Designing a minibinder for a Nocardia SMI1/KNR4 family protein

The target is an SMI1/KNR4 family protein from Nocardia.

Target sequence: MSRESADARQDELFRLIWDAMVEAAPPDWLRLDLMYMSVGDATELTLWGAWHEPELRSLDVPEPVELALQELRSTMYKPGEGTWFAARFYLTAPRQEFVIFDFDNDPAFENPIDPSEWRRDIALYPRDPQFVQKWLRELLT

Starting binder sequence: MSIEEELSERLEEIGLFLLEYKDGTVVVEDESGLVYIFNLKNSTSPDDVEEIVEIVREPYEEFR

Structure prediction before any mutation:
């Protein structure tokens, strides 16, 4: 896939994710917060919403969203530098879109994952040694 | 000084490094290596450095 086609696909994936978050939320939300972590075959994905009441509400994540996130990870891979382990998509009403990608920090899975998932992920998305943080190096040895 | 250069300097004051400013998008990185992407397309003043910094600062400080 050419770089221009990859950029266009990446834009499509972002739009799909944002639109799906809005479609999943009951009306009058003030903020939507989607969190995704992926290492090897291990994933954790949540969607939370806030309304006028202080409590956050857990929402069902639409099925296409996880597939879009998986593909986004691959499109954002930089040879020798890796791809991100965690992403967090924030929507603030009416439609301010803000996303964070974490390429370098331990994603802190709620359910601890087997070190083999880390080895699998690094085999798929290789990093030069200078892009392998100490915590990650320790997991891989 | 261009808008991009002024924006870069203002963001560095709060610990953010400007990676990209184009097509209504601002991409920054912080000292811990987190990459942030902000969409300015719905902003009322997409070339106003003061407003851009505020759009970036508020979520960055709230959710970091």
């Amino acid at each position: 896939m050419s770089r221009e086609s990859a950029d266009a696909r990446q834009d499509e994936l972002f739009r799909l994710i944002w639109d799906a978050m809005v479609e999943a939320a009951p009306p009058d939300w003030l903020r939507l917060d989607l969190m995704y972590m992926s290492v090897g075959d291990a994933t954790e994905l949540t969607l939370w919403g806030a309304w006028h009441e202080p409590e956050l509400r857990s929402l069902d994540v639409p099925e296409p969203v996880e597939l879009a996130l998986q593909e986004l990870r691959s499109t954002m891979y930089k040879p020798g530098e890796g791809t991100w382990f965690a992403a967090r998509f924030y929507l603030t009403a009416p439609r301010q879109e803000f996303v964070i990608f974490d390429f370098d920090n331990d994603p802190a899975f709620e359910n601890p994952i087997d070190p083999s998932e880390w080895r699998r992920d690094i085999a798929l998305y290789p990093r030069d040694p200078q892009f392998v943080q100490k915590w990650l190096r320790e997991l891989l040895t | 000084m261009s808008i991009e250069e002024e924006l870069s300097e203002r963001l560095e004051e709060i610990g953010l490094f400007l990676l990209e400013y184009k097509d209504g998008t601002v991409v920054v990185e912080d000292e811990s290596g987190l990459v942030y992407i902000f969409n300015l397309k719905n902003s009322t003043s997409p070339d106003d450095v003061e407003e851009i910094v505020e759009i970036v600062r508020e979520p960055y400080e709230e959710f970091r």

Every structure and outcome here is a computed view of the interface, not a laboratory measurement.

Round 1. What verdict would you give the binder swap P59V? Result: Favourable; predicted binding goes up. In the binder's second helix, valine rests against target F98, as proline does. The contacts do not explain the gain, though valine may suit a helix better. This design becomes the reference, the running best on which swaps are made and judged.

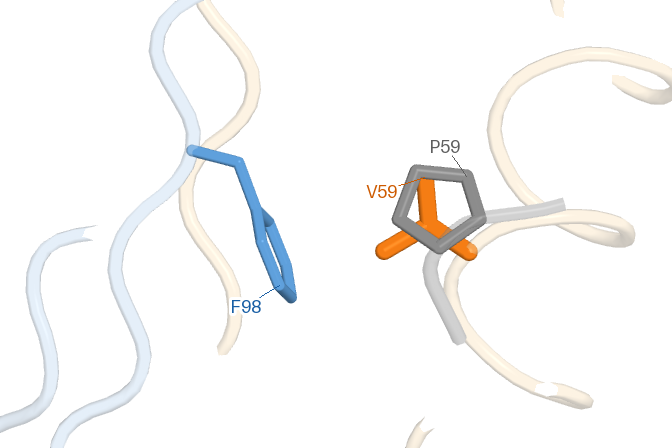
P59V beside target F98, with the old side chain gray, the new one orange and the target blue. The close-ups each come from a single predicted structure, whose polar contacts are dashed; the text follows the consensus of the predictions, so the two can differ.

Round 2. Does L34N/I37V tend to improve or spoil binding? Result: It is predicted to spoil it, so the reference stays. Both positions lie in the binder's third strand. V37 keeps isoleucine's backbone hydrogen bond to target V99 and its packing against V99 and F101. Binder L34 nestles against target I100 and D102, but asparagine only grazes them, which suggests that lost packing is the cost.

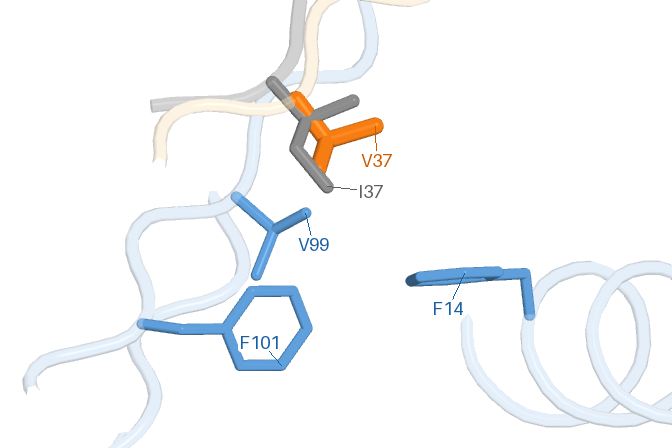
I37V with target F14, V99 and F101.

Round 3. Which way does affinity move with L34N/Y36V? Result: Downward, in the prediction, and neither swap is kept. This time binder N34 still meets target I100 and D102, while V36 retains tyrosine's partners, target F98 and I100. The smaller side chains may cover this largely nonpolar surface less well.

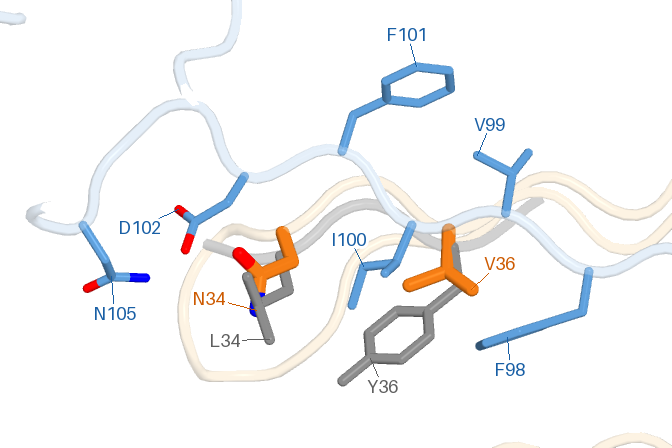
L34N/Y36V with target F98, I100, D102 and their neighbours.

Round 4. What is your verdict on N42Y? Result: Neutral; predicted binding is about flat. Asparagine in this binder loop has no steady partner, whereas tyrosine leans on target R95. The added contact brings no clear benefit, and the reference stands.

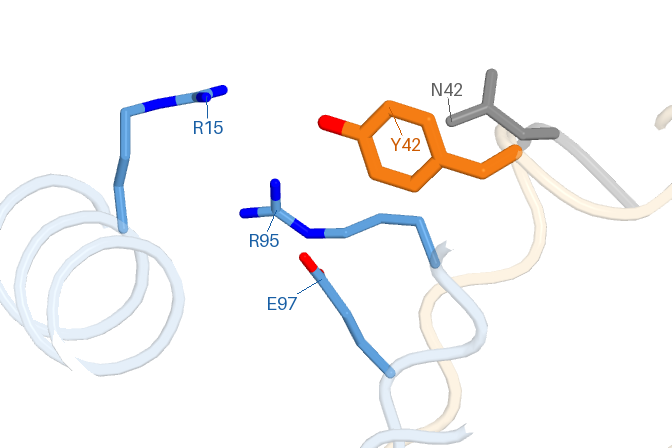
N42Y with target R15, R95 and E97.

Round 5. Would G33D/L34F/F63M improve or spoil binding? Result: It spoils predicted binding badly and is dropped. In the third strand, binder D33 brings a negative charge close to target D104, a plausible source of repulsion, while F34 keeps leucine's partners and adds target N105. In the second helix, M63 retains phenylalanine's contacts with target R88, Y90, F98 and I100 and gains a backbone hydrogen bond to R88. Binder Y36 also loses target F98, so the blame is hard to place.

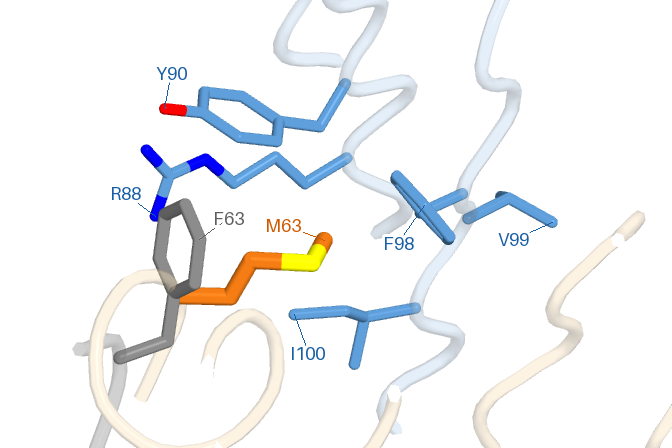
F63M with target R88, Y90, F98 and I100.

Round 6. Where does affinity go with I37V/F63Y? Result: Predicted affinity goes upward, making this the new reference. Binder V37 preserves the strand contacts. Y63 gives up target R88 and I100, keeps Y90 and F98, and hydrogen-bonds to R31. Binder N42 also settles against target R95 and bonds to its backbone. The new polar contacts may help, but neither swap is tested alone.

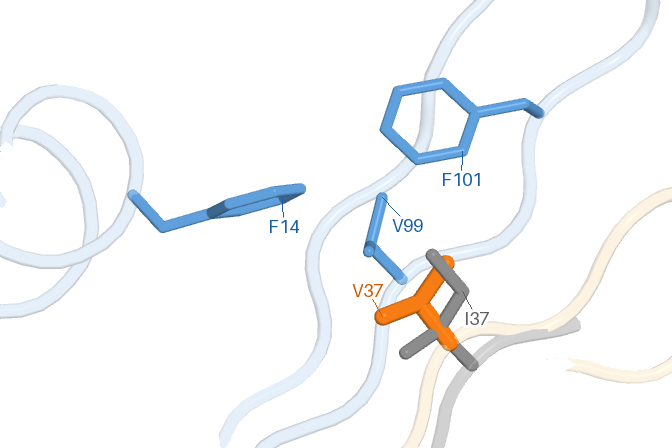
I37V with target F14, V99 and F101.

Round 7. How would you judge G33Q/N39R/Y63F? Result: Very unfavourable; predicted binding falls sharply, and the reference holds. Binder Q33, like glycine, only skims the target. Along the same strand, R39 gains a salt bridge to target D11 and contact with W18, but keeps only the backbone part of asparagine's hydrogen bonding to E97. F63 trades the bond to target R31 for contact with I100, and binder N42 leaves target R95. The salt bridge apparently cannot offset the other changes.

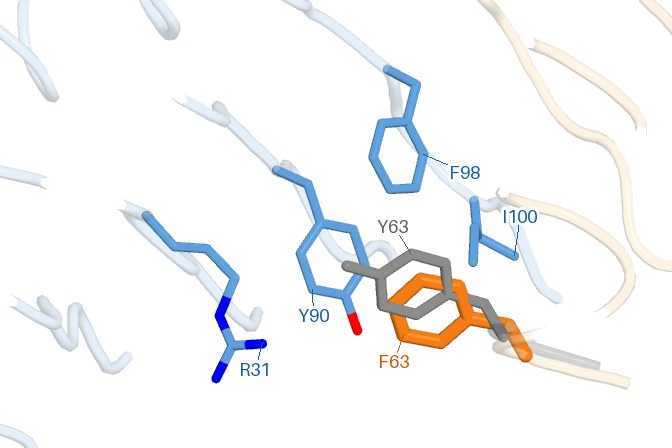
Y63F with target R31, Y90, F98 and I100.

Round 8. Does V37W/N39R/Y63Q help or harm binding? Result: It is predicted to harm it greatly and is discarded. Binder W37 keeps valine's contacts and reaches target F14 and M76. R39 again pairs with target D11, but sits near the like-charged R15 and no longer bonds to E97. Q63 holds target Y90 while losing F98 and R31. Weaker strand pairing and lost aromatic packing may outweigh the extra reach.

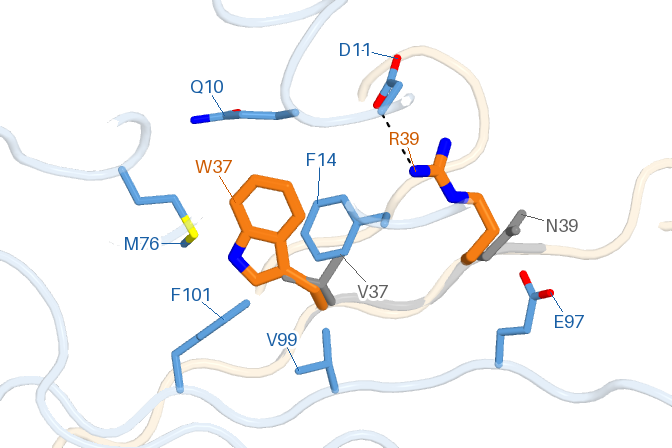
V37W/N39R with target D11, F14, M76, E97, V99 and F101.

Round 9. Which direction does affinity take with G33P/Y36L/Y63H? Result: Steeply downward, as modelled, so the reference is unchanged. Binder P33 presses against target F103, and L36 keeps tyrosine's contact with I100. H63 meets target I100 but abandons R31, Y90 and F98. That loss could matter, as could placing proline, which lacks a backbone NH, in a strand.

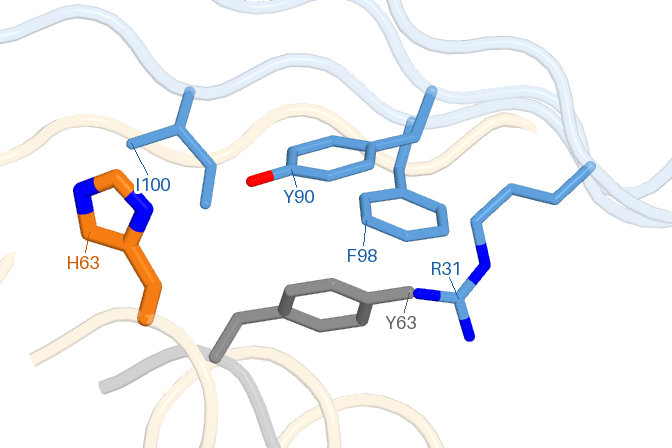
Y63H with target R31, Y90, F98 and I100.

Round 10. What verdict fits L34N/V37I/Y63F? Result: Strongly unfavourable; predicted binding drops a long way, and nothing is kept. Binder N34 loses target D102, I37 matches valine's contacts, and F63 exchanges the bond to target R31 for packing against R88 and I100. The salt bridge from binder E62 to target R31 also disappears. This is the round 1 design plus L34N, so the drop probably combines undoing round 6 with losing leucine.

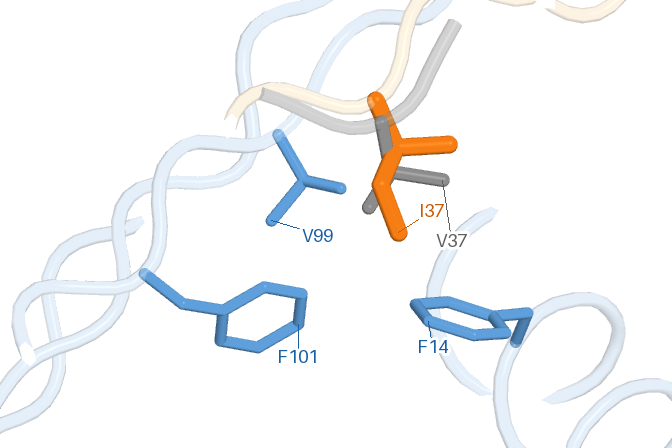
V37I with target F14, V99 and F101.

Round 11. On the current reference, does N42Y improve or spoil binding? Result: It seems to do neither in the prediction, and is set aside. Tyrosine lies against target R95 and E97 but forfeits asparagine's hydrogen bond to the R95 backbone, perhaps an even trade.

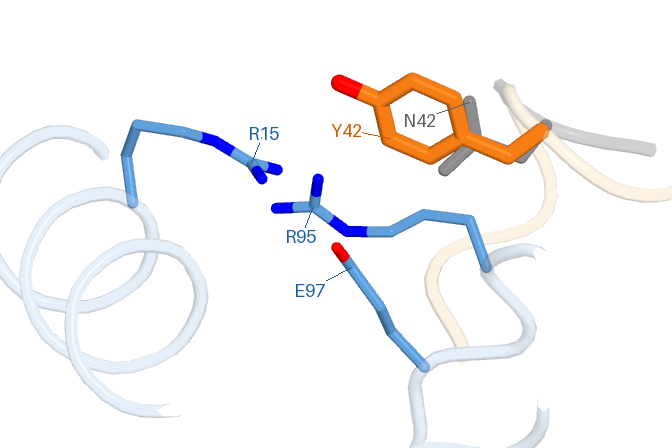
N42Y with target R15, R95 and E97.

Round 12. Which way does F17E/S32N/Y63F move affinity? Result: Upward, by prediction, and all three swaps enter the reference. Binder S32, in a loop, only brushes target N105, whereas N32 makes a backbone hydrogen bond to it. F63 again trades target R31 for I100, and binder N39 gains target W18. Position 17, in the binder's first strand, has no steady target contact either way. The loop bond may contribute, but its effect is not isolated.

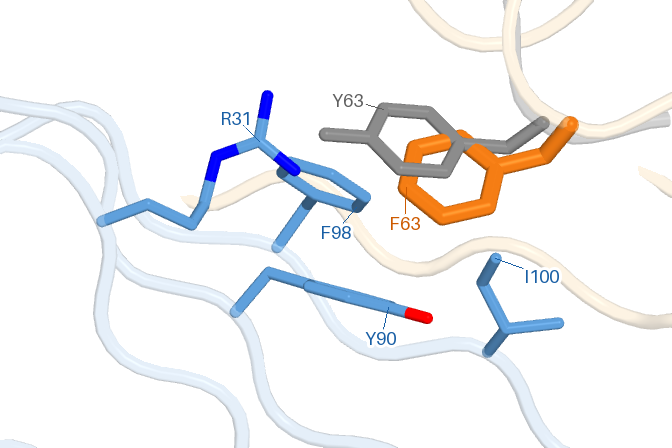
Y63F with target R31, Y90, F98 and I100.

Round 13. How would you rate K22I/L34F? Result: Unfavourable; predicted binding goes down, and the reference stays. In the binder's first strand, I22 loses lysine's faint contact with target D7, along with its complementary charge. F34 keeps target I100 and D102 and adds N105. Either the charge is useful or the ring fits less well than leucine, or possibly both.

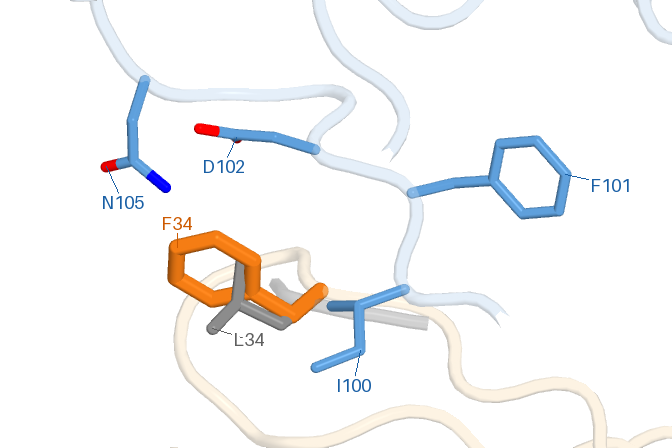
L34F with target I100, F101, D102 and N105.

Round 14. Is I3P/G24L/N42Y/T44P likely to improve or spoil binding? Result: It improves predicted binding and becomes the reference. Binder Y42 lies against target R95 and E97, where N42 in the preceding reference has no steady hold. Binder positions 3, in the first helix, and 24 and 44, in loops, make no lasting target contact before or after. Since N42Y alone is neutral in earlier designs, the other swaps may act through the binder's shape, but the contacts cannot settle this.

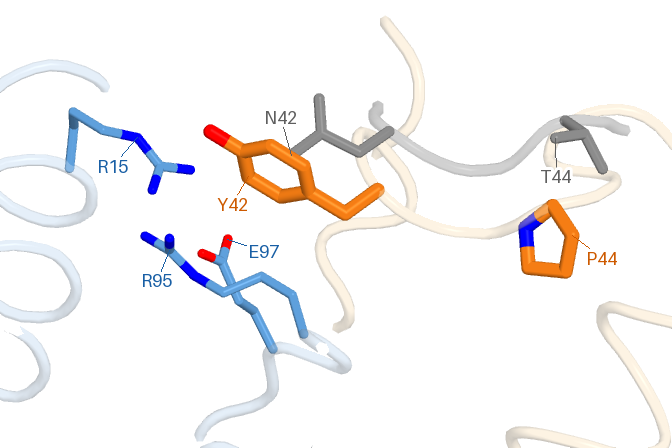
N42Y/T44P with target R15, R95 and E97.

Round 15. Where does D23N/L34N/V37I/E62I take affinity? Result: Far downward, as computed, so the swaps are dropped. Binder I62 cannot form glutamate's salt bridge with target R31, and N34 again loses target D102. I37 keeps valine's contacts, and loop position 23 stays off the interface, although neighbouring binder K22 loses a salt bridge to target D7. Lost charge pairs and thinner packing are both plausible causes.

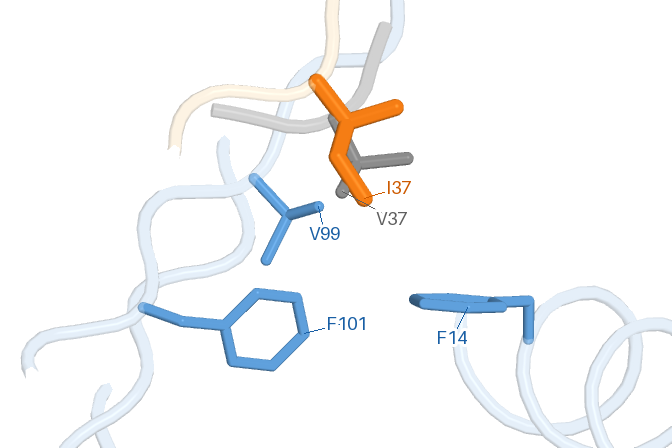
V37I with target F14, V99 and F101.

Round 16. What verdict would you give N39Y/Y42K? Result: Very unfavourable; predicted binding falls steeply, and the reference stands. Binder Y39 retains target W18 and the backbone pairing with E97, but loses asparagine's additional hydrogen bond to E97. K42 gives up tyrosine's contacts with target R95 and E97. Both changes may loosen this end of the strand.

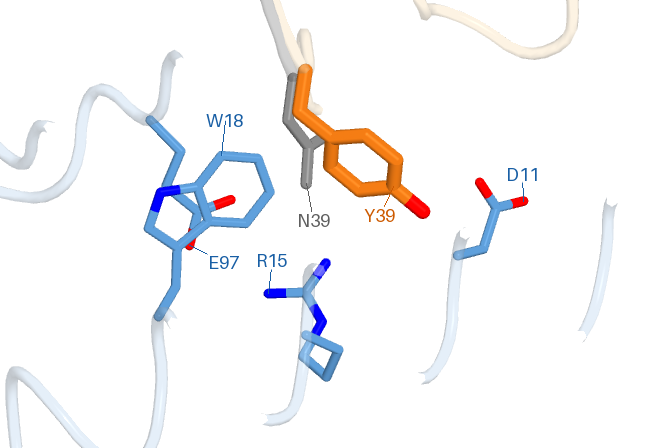
N39Y with target D11, R15, W18 and E97.

The best design comes from round 14. It carries I3P/F17E/G24L/S32N/I37V/N42Y/T44P/P59V, has a confidently modelled interface, and is predicted to bind far better than the start.

Final binder sequence: MSPEEELSERLEEIGLELLEYKDLTVVVEDENGLVYVFNLKYSPSPDDVEEIVEIVREVYEEFR

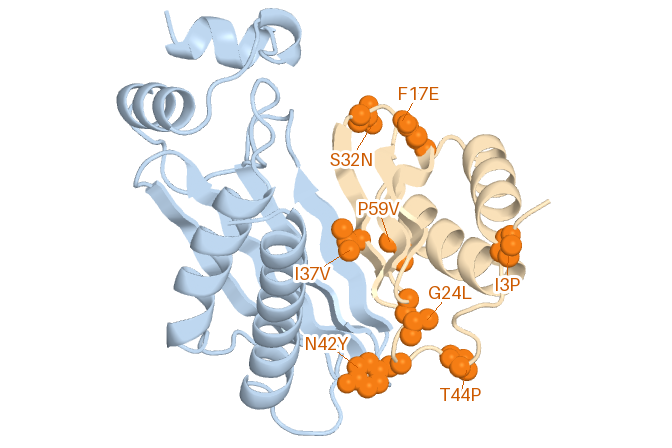
The final complex, with the target pale blue, the binder pale orange and side chains that differ from the start as orange spheres.

The predictions favour a binder that pairs a strand with the target's own, joining the backbones of binder V35, V37 and N39 to target F101, V99 and E97. Along that strand, they favour leucine at 34 and tyrosine at 36 over target I100, a compact branched side chain at 37, and asparagine at 39 for its extra bond to target E97. Binder F38, V59 and phenylalanine or tyrosine at 63 give target F98 a nonpolar cover. Around this core, binder E62 and K22 pair with target R31 and D7, while binder N32 and Y42 meet target N105 and R95.

The predictions disfavour designs that replace binder G33, L34, Y36, N39 or E62, or put methionine, glutamine or histidine at 63. Those swaps are only tried in combination, so each warning is tentative. Larger side chains that gain new partners at the expense of existing hydrogen bonds also appear to be a poor trade.